Engineer: The target is a cupin domain-containing protein from Candidatus Shapirobacteria: MKLLHLAQIPAEGVAHQPEIKKQVLIKNGEIPQLTGFSQAVFKPGQACEEHRHPTMYEVYFLLEGEATLFISGREVKAAKNDCVVIEPGEPHRAVNNSRQDFIWIYFGVATD

The starting antibody Fv, numbered sequentially along each chain, is: VH: EVQLVESGGGLIQPGGSLRLSCAASGFTFSLYSMSWVRQAPGKGLEWVSVISRYGITSYADSVKGRFTISRDNSKNTLYLQMSSLRAEDTAVYYCARGKPMRLAYWGQGTMVTVSS VL: DIQMTQSPFTLSASVGDRVTITCRASQSIDSFLNWYQQKPGKAPKLLIYAANYLQSGVPSRFSGSESGTDFTLTISSLQPEDFATYYCQQSNSEVWTFGQGTKVEIK

A model of the two together, with the target as the first chain:
Amino acid sequence: MKLLHLAQIPAEGVAHQPEIKKQVLIKNGEIPQLTGFSQAVFKPGQACEEHRHPTMYEVYFLLEGEATLFISGREVKAAKNDCVVIEPGEPHRAVNNSRQDFIWIYFGVATD
Amino acid sequence: EVQLVESGGGLIQPGGSLRLSCAASGFTFSLYSMSWVRQAPGKGLEWVSVISRYGITSYADSVKGRFTISRDNSKNTLYLQMSSLRAEDTAVYYCARGKPMRLAYWGQGTMVTVSS
Amino acid sequence: DIQMTQSPFTLSASVGDRVTITCRASQSIDSFLNWYQQKPGKAPKLLIYAANYLQSGVPSRFSGSESGTDFTLTISSLQPEDFATYYCQQSNSEVWTFGQGTKVEIK
Repeated sequence: MKLLHLAQIPAEGVAHQPEIKKQVLIKNGEIPQLTGFSQAVFKPGQACEEHRHPTMYEVYFLLEGEATLFISGREVKAAKNDCVVIEPGEPHRAVNNSRQDFIWIYFGVATD
Repeated sequence: EVQLVESGGGLIQPGGSLRLSCAASGFTFSLYSMSWVRQAPGKGLEWVSVISRYGITSYADSVKGRFTISRDNSKNTLYLQMSSLRAEDTAVYYCARGKPMRLAYWGQGTMVTVSS
Repeated sequence: DIQMTQSPFTLSASVGDRVTITCRASQSIDSFLNWYQQKPGKAPKLLIYAANYLQSGVPSRFSGSESGTDFTLTISSLQPEDFATYYCQQSNSEVWTFGQGTKVEIK
């Protein structure tokens, strides 16, 4: 059993966009098939680069604010309490086009 | 016991085509991602391609557009169709099983030589 | 592509020595880092996955660590069978990449 307190987790920058801060609650390797479990904060105008993973699902759950995602060329807006599932192989990126921070939790699940 | 056996290597001229096969046994093939990794003589490892259990693929830039990874789950077989072969494609080609985000099981390799 | 830079390229050591091999990623790869051992004429063997988890059947003298984009493979007491080439490999991005390799030679 583990109990983790988010307030005690150091913030770190995301890959390619170190100004976007995340807190890694569960790192890759700790739980079989779970490739991580994190919370991240996007300030207005912050964006991540497009990427795809052939062997991983990604799941995003909005805690606060509004995210704009681009998934396989389609624009998707997600707000508080929305859940977005990225299927393996789907190119995706996200941006904060709003005037407020958005906060989400997210995790990946390996297909095998 | 997990077994991966590559075949189909050989000598081919530049510009030619060749299809590699990897016969898998000892596990439920359809549940796993599979990769090709190559190694030129005296050189390091180079990842070539992956195919997920759902058929989603990715390729190294050096082979994109020339190589096609595929699988036949009914035959427990992984394939690599290589075309427009170049001298720099000369390597031992390994078949490997992914899980998760790592390559825990490898075949013995098959040699591909691209030479005039 | 994410570049993985290993050092040293070659390392000579005696049986019983503590050996350290480093690998640096050109960007953050989180804990998506694996270490492989390869002996001449053989397929690679997975040693460490997710930066610091020991693959089943691998001796406990092998360990891994991470700090930012720097990753380390350590052999606490080198054995004669540890003569081999070692590769790091990232699996964070769509395209997976290996380091150039570190050849460990036994004196």

Analyst: All structures and binding outcomes here are computed predictions, not measurements.

Engineer: Is a variant with S to A at VH position 52 and S to D at VL position 28 predicted to bind more tightly than the starting design?

Analyst: No, about as tightly in the model, so neither mutation stays. VH A52 settles against target P54, and VL D28 trades packing on target A15 for a salt bridge with K22. VH S33 loses its backbone hydrogen bond to target D112, so gains and losses may cancel.

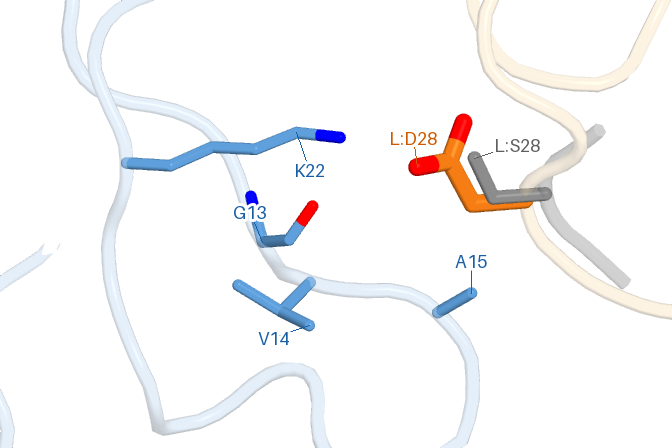
VL S to D at position 28 near target A15 and K22, with the old side chain gray, the new orange and the target blue. The close-ups each come from a single predicted structure, whose polar contacts are dashed; the description keeps to bonds found in a majority of the models.

Engineer: Should I expect a boost from VH L to F at position 31 and S to H at position 58?

Analyst: No, expect little change, so we drop both. Either side chain at VH 31 only grazes the target. VH H58 hydrogen-bonds to target R52, but VL E94 loses its salt bridge to that arginine, possibly an even trade.

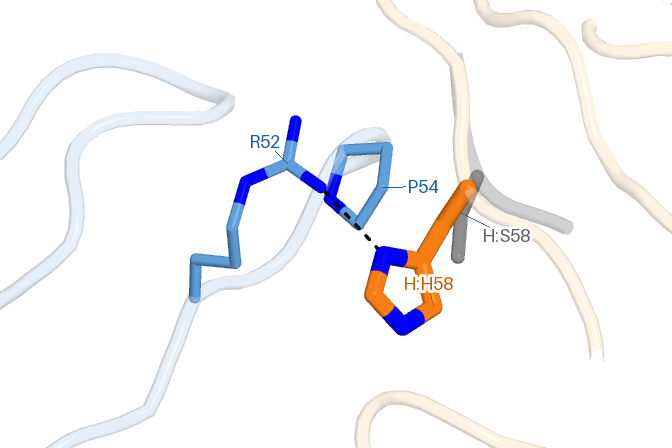
VH S to H at position 58 near target R52 and P54.

Engineer: Would one anticipate weaker predicted binding from VH R to F at position 53 with VL D to G at position 30?

Analyst: Yes, far weaker binding is predicted, with no reliable pose. Phenylalanine cannot reproduce VH R53's hydrogen bond to the target T111 backbone. Glycine removes VL D30's salt bridge with target K22, though also its like-charge proximity to E12. Either mutation could be responsible.

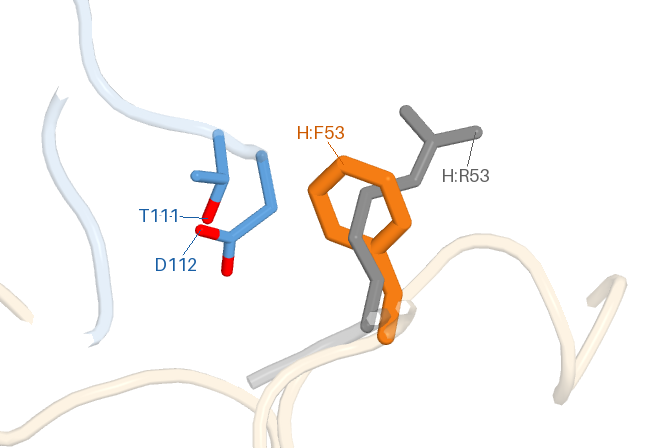
VH R to F at position 53, laid onto the earlier pose, near target T111 and D112.

Engineer: Would VH Y to H at position 32 and I to Y at position 56 be a gain or a loss?

Analyst: A predicted loss. VH 32 still just brushes target D112. VH Y56 keeps isoleucine's packing on target P54 and P88 and reaches G89, but VH R53 loses its hydrogen bond. The larger ring may shift CDR-H2.

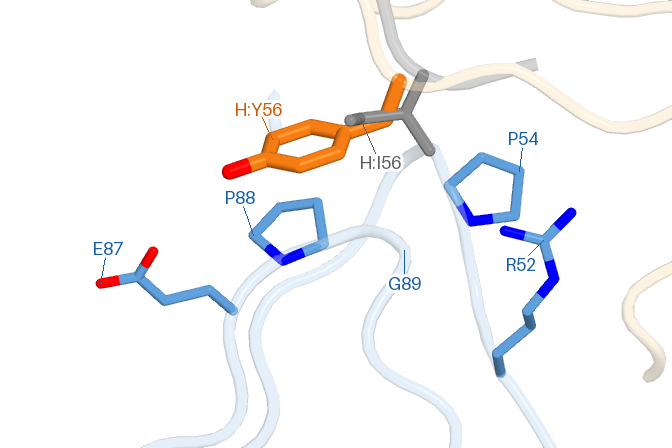
VH I to Y at position 56 near target P54, P88 and G89.

Engineer: Tell me whether VH R to S at position 53 and G to A at position 98 affect binding.

Analyst: They seem to: predicted binding weakens sharply, and the pose becomes uncertain. Serine is probably too short to replace arginine against target T111, though alanine could also crowd the spot where VH G98 skims target D112.

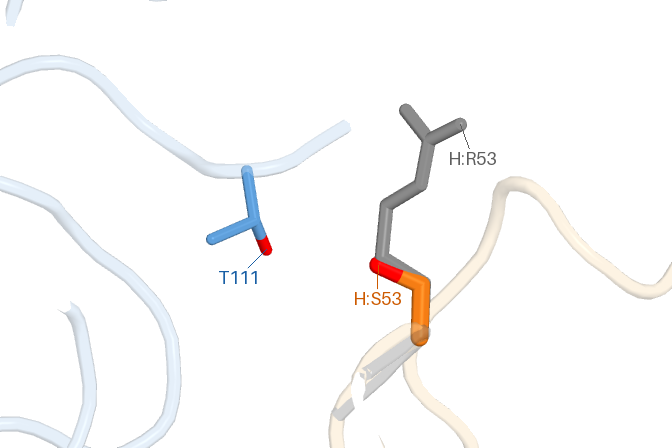
VH R to S at position 53 near target T111.

Engineer: Is a variant with VH I to L at position 56 and P to R at position 100 predicted to bind more tightly?

Analyst: Yes, more tightly in the model, and it becomes the current lead. VH L56 covers the same target prolines. In CDR-H3, R100 keeps proline's packing on target Q33 and A110, reaches P32 and hydrogen-bonds to Q33. Its backbone also bonds to target D112, plausibly using the amide hydrogen that proline lacks. VH S58 gains a hydrogen bond to target R52.

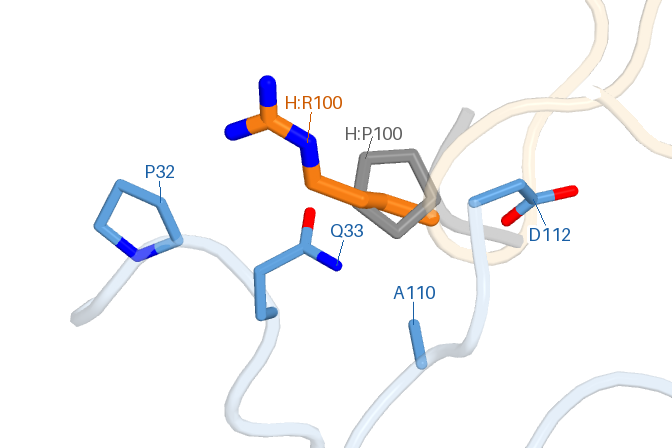
VH P to R at position 100 near target P32, Q33, A110 and D112.

Engineer: Should I expect VH K to S at position 99 and M to L at position 101 to boost binding?

Analyst: Yes, a boost is predicted, and both join the current lead. Where lysine hardly met target D112, VH S99 nestles against T55 and D112, hydrogen-bonding to the latter's backbone. VH 101 moves from target M56 to Q33 and A110, while VH R100 releases Q33. The loop appears to fit more snugly.

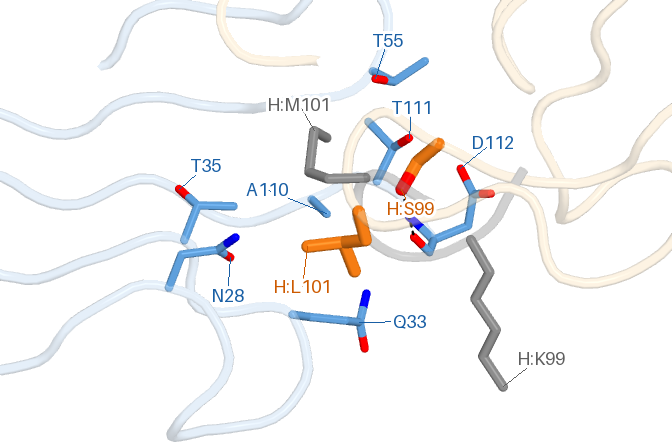
VH K to S at position 99 and M to L at position 101 near target Q33, T55, A110 and D112.

Engineer: Would one anticipate weaker modelled binding with VH R to W at position 53 and Y to I at position 54?

Analyst: Yes, much weaker binding is predicted, without a dependable pose. Besides replacing the arginine, this removes VH Y54, which hydrogen-bonds to target Y57 and rests on Y57, P88 and T111. Isoleucine has neither its ring nor its hydroxyl.

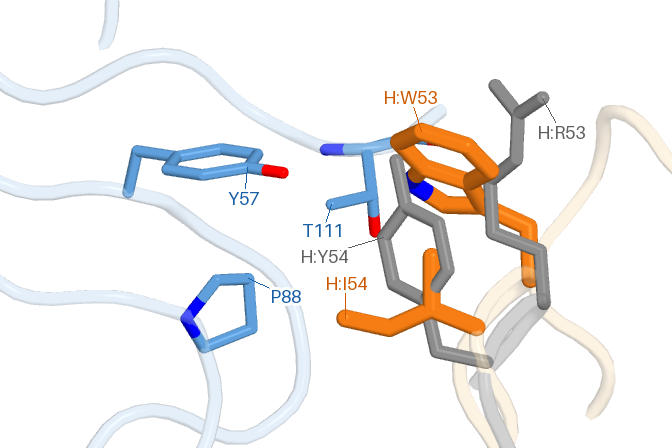
VH R to W at position 53 and Y to I at position 54 near target Y57, P88 and T111.

Engineer: Would VH S to D at position 58 with VL S to T at position 31 be a gain or a loss?

Analyst: A loss, as modelled. VH D58 turns serine's hydrogen bond with target R52 into a salt bridge, but VL E94 loses its own, suggesting the acids compete. VL T31 keeps the backbone bond to target N28 and adds a side-chain bond, without rescuing the variant.

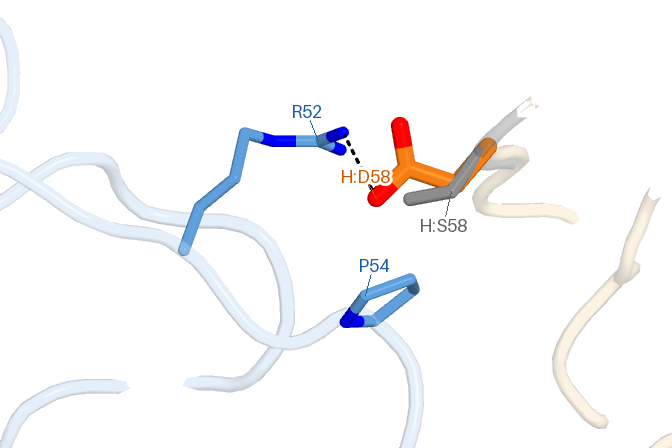
VH S to D at position 58 near target R52 and P54.

Engineer: Tell me whether VH R to H at position 53 with VL D to G at position 30 affects binding.

Analyst: It seems to: predicted binding falls steeply, with no trustworthy pose. Histidine may lack the reach to the target T111 backbone, and glycine cannot pair with target K22. Phenylalanine, serine, tryptophan and histidine at VH 53 all accompany collapse, which implicates the missing arginine, although it never changes alone.

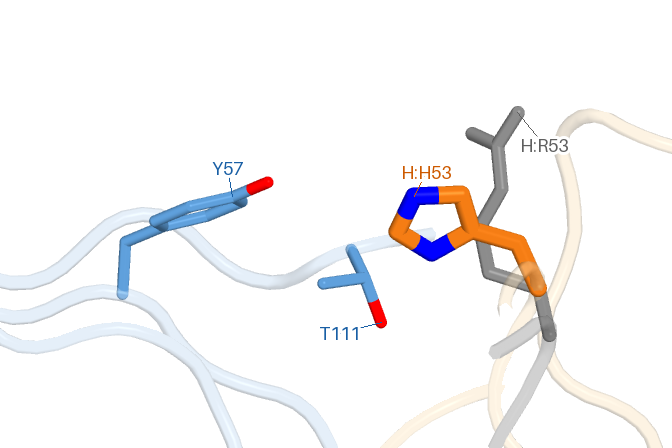
VH R to H at position 53 near target Y57 and T111.

Engineer: Is a variant with VH T to S at position 57 and VL Y to G at position 53 expected to bind more tightly than the current lead?

Analyst: No, just as tightly by prediction, so the current lead stands. VH 57 bonds to target R52 through its backbone, which serine preserves. VL G53 gives up tyrosine's packing on the target loop around G29, apparently a dispensable contact.

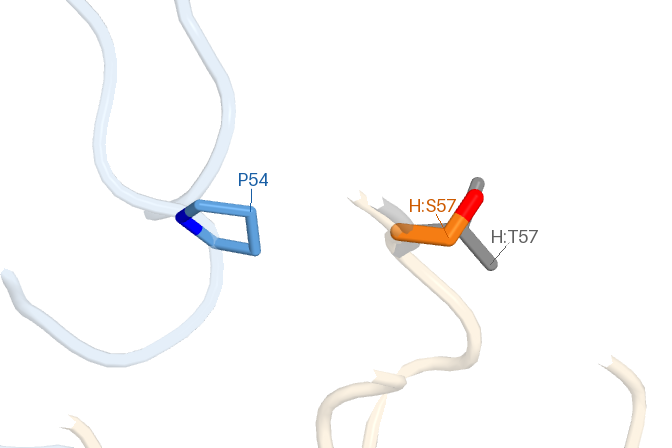
VH T to S at position 57 near target P54.

Engineer: Should I expect a boost from VH T to D at position 57 and G to K at position 98?

Analyst: No, expect a decline. VH D57 retains the backbone bond. Unlike glycine, VH K98 hydrogen-bonds to target T55 and forms a salt bridge with D112. However, VH Y32's packing and VH S33's backbone bond to that aspartate disappear, so lysine may displace better partners.

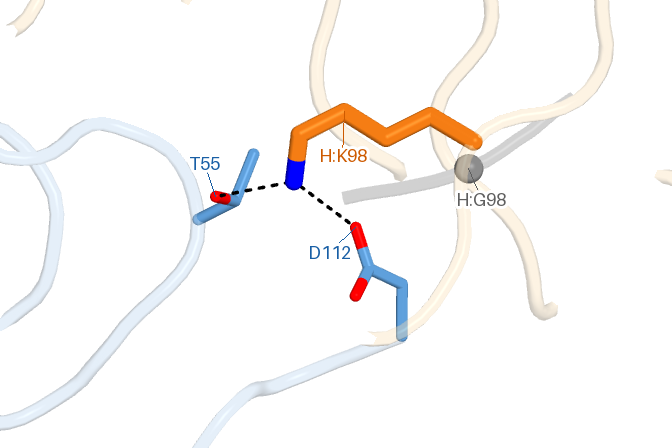
VH G to K at position 98 near target T55 and D112.

Engineer: Would one anticipate weaker computed binding from VH L to K at position 31 and L to I at position 56?

Analyst: No, better binding is predicted, and this becomes the current lead. The contacts don't explain it: the restored VH I56 covers the same prolines, and VH K31, like leucine, scarcely reaches target D112. Longer-range attraction to that acid is a possibility.

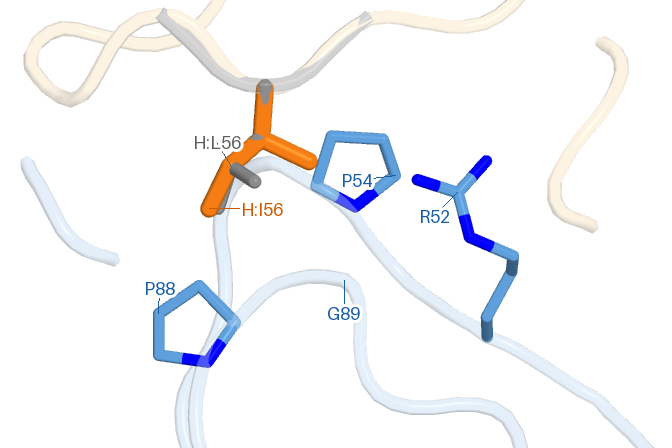
VH L to I at position 56 near target P54 and P88.

Engineer: Would VH Y to W at position 54 with VL E to Q at position 94 be a gain or a loss?

Analyst: A computed loss. Tryptophan keeps the packing but not the hydrogen bond to target Y57, and neutral glutamine forfeits the salt bridge with target R52. VH R53 also lets go of target T111. Any of these could contribute.

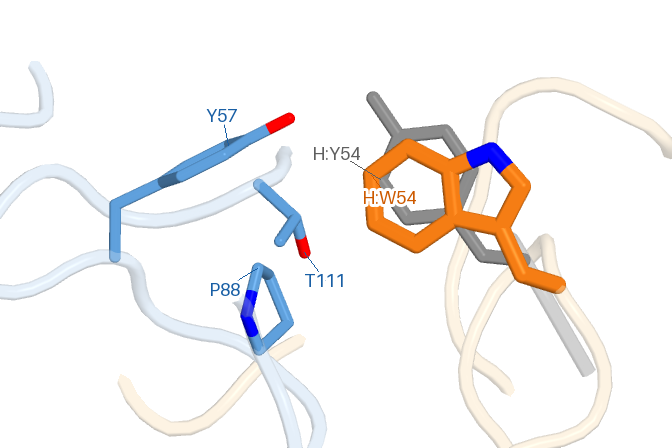
VH Y to W at position 54 near target Y57, P88 and T111.

Engineer: Tell me whether VL A to N at position 50 and W to H at position 96 affect binding.

Analyst: They seem to: predicted binding weakens greatly. VL N50 hydrogen-bonds to target N28, where alanine only packed, while VL H96 loses tryptophan's faint contact with target T55. VH R53's hydrogen bond and VH Y54's packing on target P88 vanish too, perhaps because the Fv sits differently.

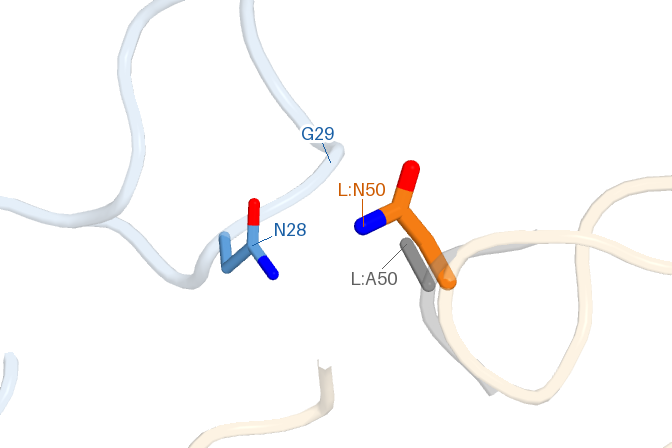
VL A to N at position 50 near target N28 and G29.

Engineer: Is a variant with VH S to H at position 33 and S to Q at position 58 predicted to bind more tightly?

Analyst: No, far less tightly in the prediction. VH H33 presses against target T55, T111 and D112 and bonds to T111, but loses serine's hydrogen bonds to D112. VH Q58 no longer bonds to target R52, and VH Y54 leaves target Y57. Histidine's bulk may pry this region apart.

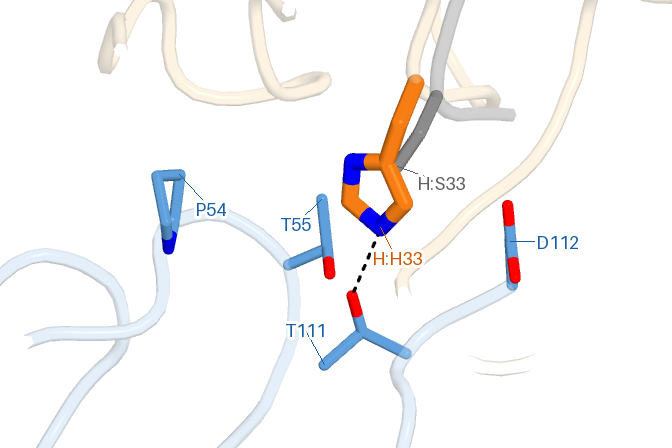
VH S to H at position 33 near target T55, T111 and D112.

Engineer: Which design comes out best?

Analyst: The current lead, with a confidently modelled interface and far better predicted binding than the start. It carries VH L to K at position 31, K to S at 99, P to R at 100 and M to L at 101.

Its sequence is: VH: EVQLVESGGGLIQPGGSLRLSCAASGFTFSKYSMSWVRQAPGKGLEWVSVISRYGITSYADSVKGRFTISRDNSKNTLYLQMSSLRAEDTAVYYCARGSRLRLAYWGQGTMVTVSS VL: DIQMTQSPFTLSASVGDRVTITCRASQSIDSFLNWYQQKPGKAPKLLIYAANYLQSGVPSRFSGSESGTDFTLTISSLQPEDFATYYCQQSNSEVWTFGQGTKVEIK

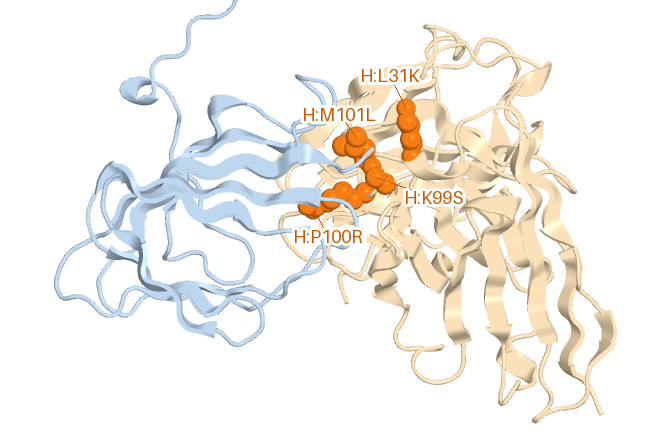
The final complex, with the target pale blue, the binder pale orange and changed side chains as orange spheres.

Engineer: What does this target want from a binder?

Analyst: The predictions favor arginine at VH 53 against target T111, tyrosine at VH 54 bonding to target Y57, and small serines at VH 33 and 99 bonding to target D112. VH R100 ends up against target H53 and M56, VH L101 covers target Q33 and A110, and a branched aliphatic residue at VH 56 suits target P54 and P88.

Target R52 is well served by VH S58, the VH 57 backbone and the acidic VL E94. VL D30 pairs with target K22, and VL S31, F32 and A50 meet target N28.

The predictions disfavor replacing VH R53, adding bulk at VH 33 or 98, and making new polar contacts at the expense of existing ones. Because mutations come in pairs, these individual preferences remain inferences.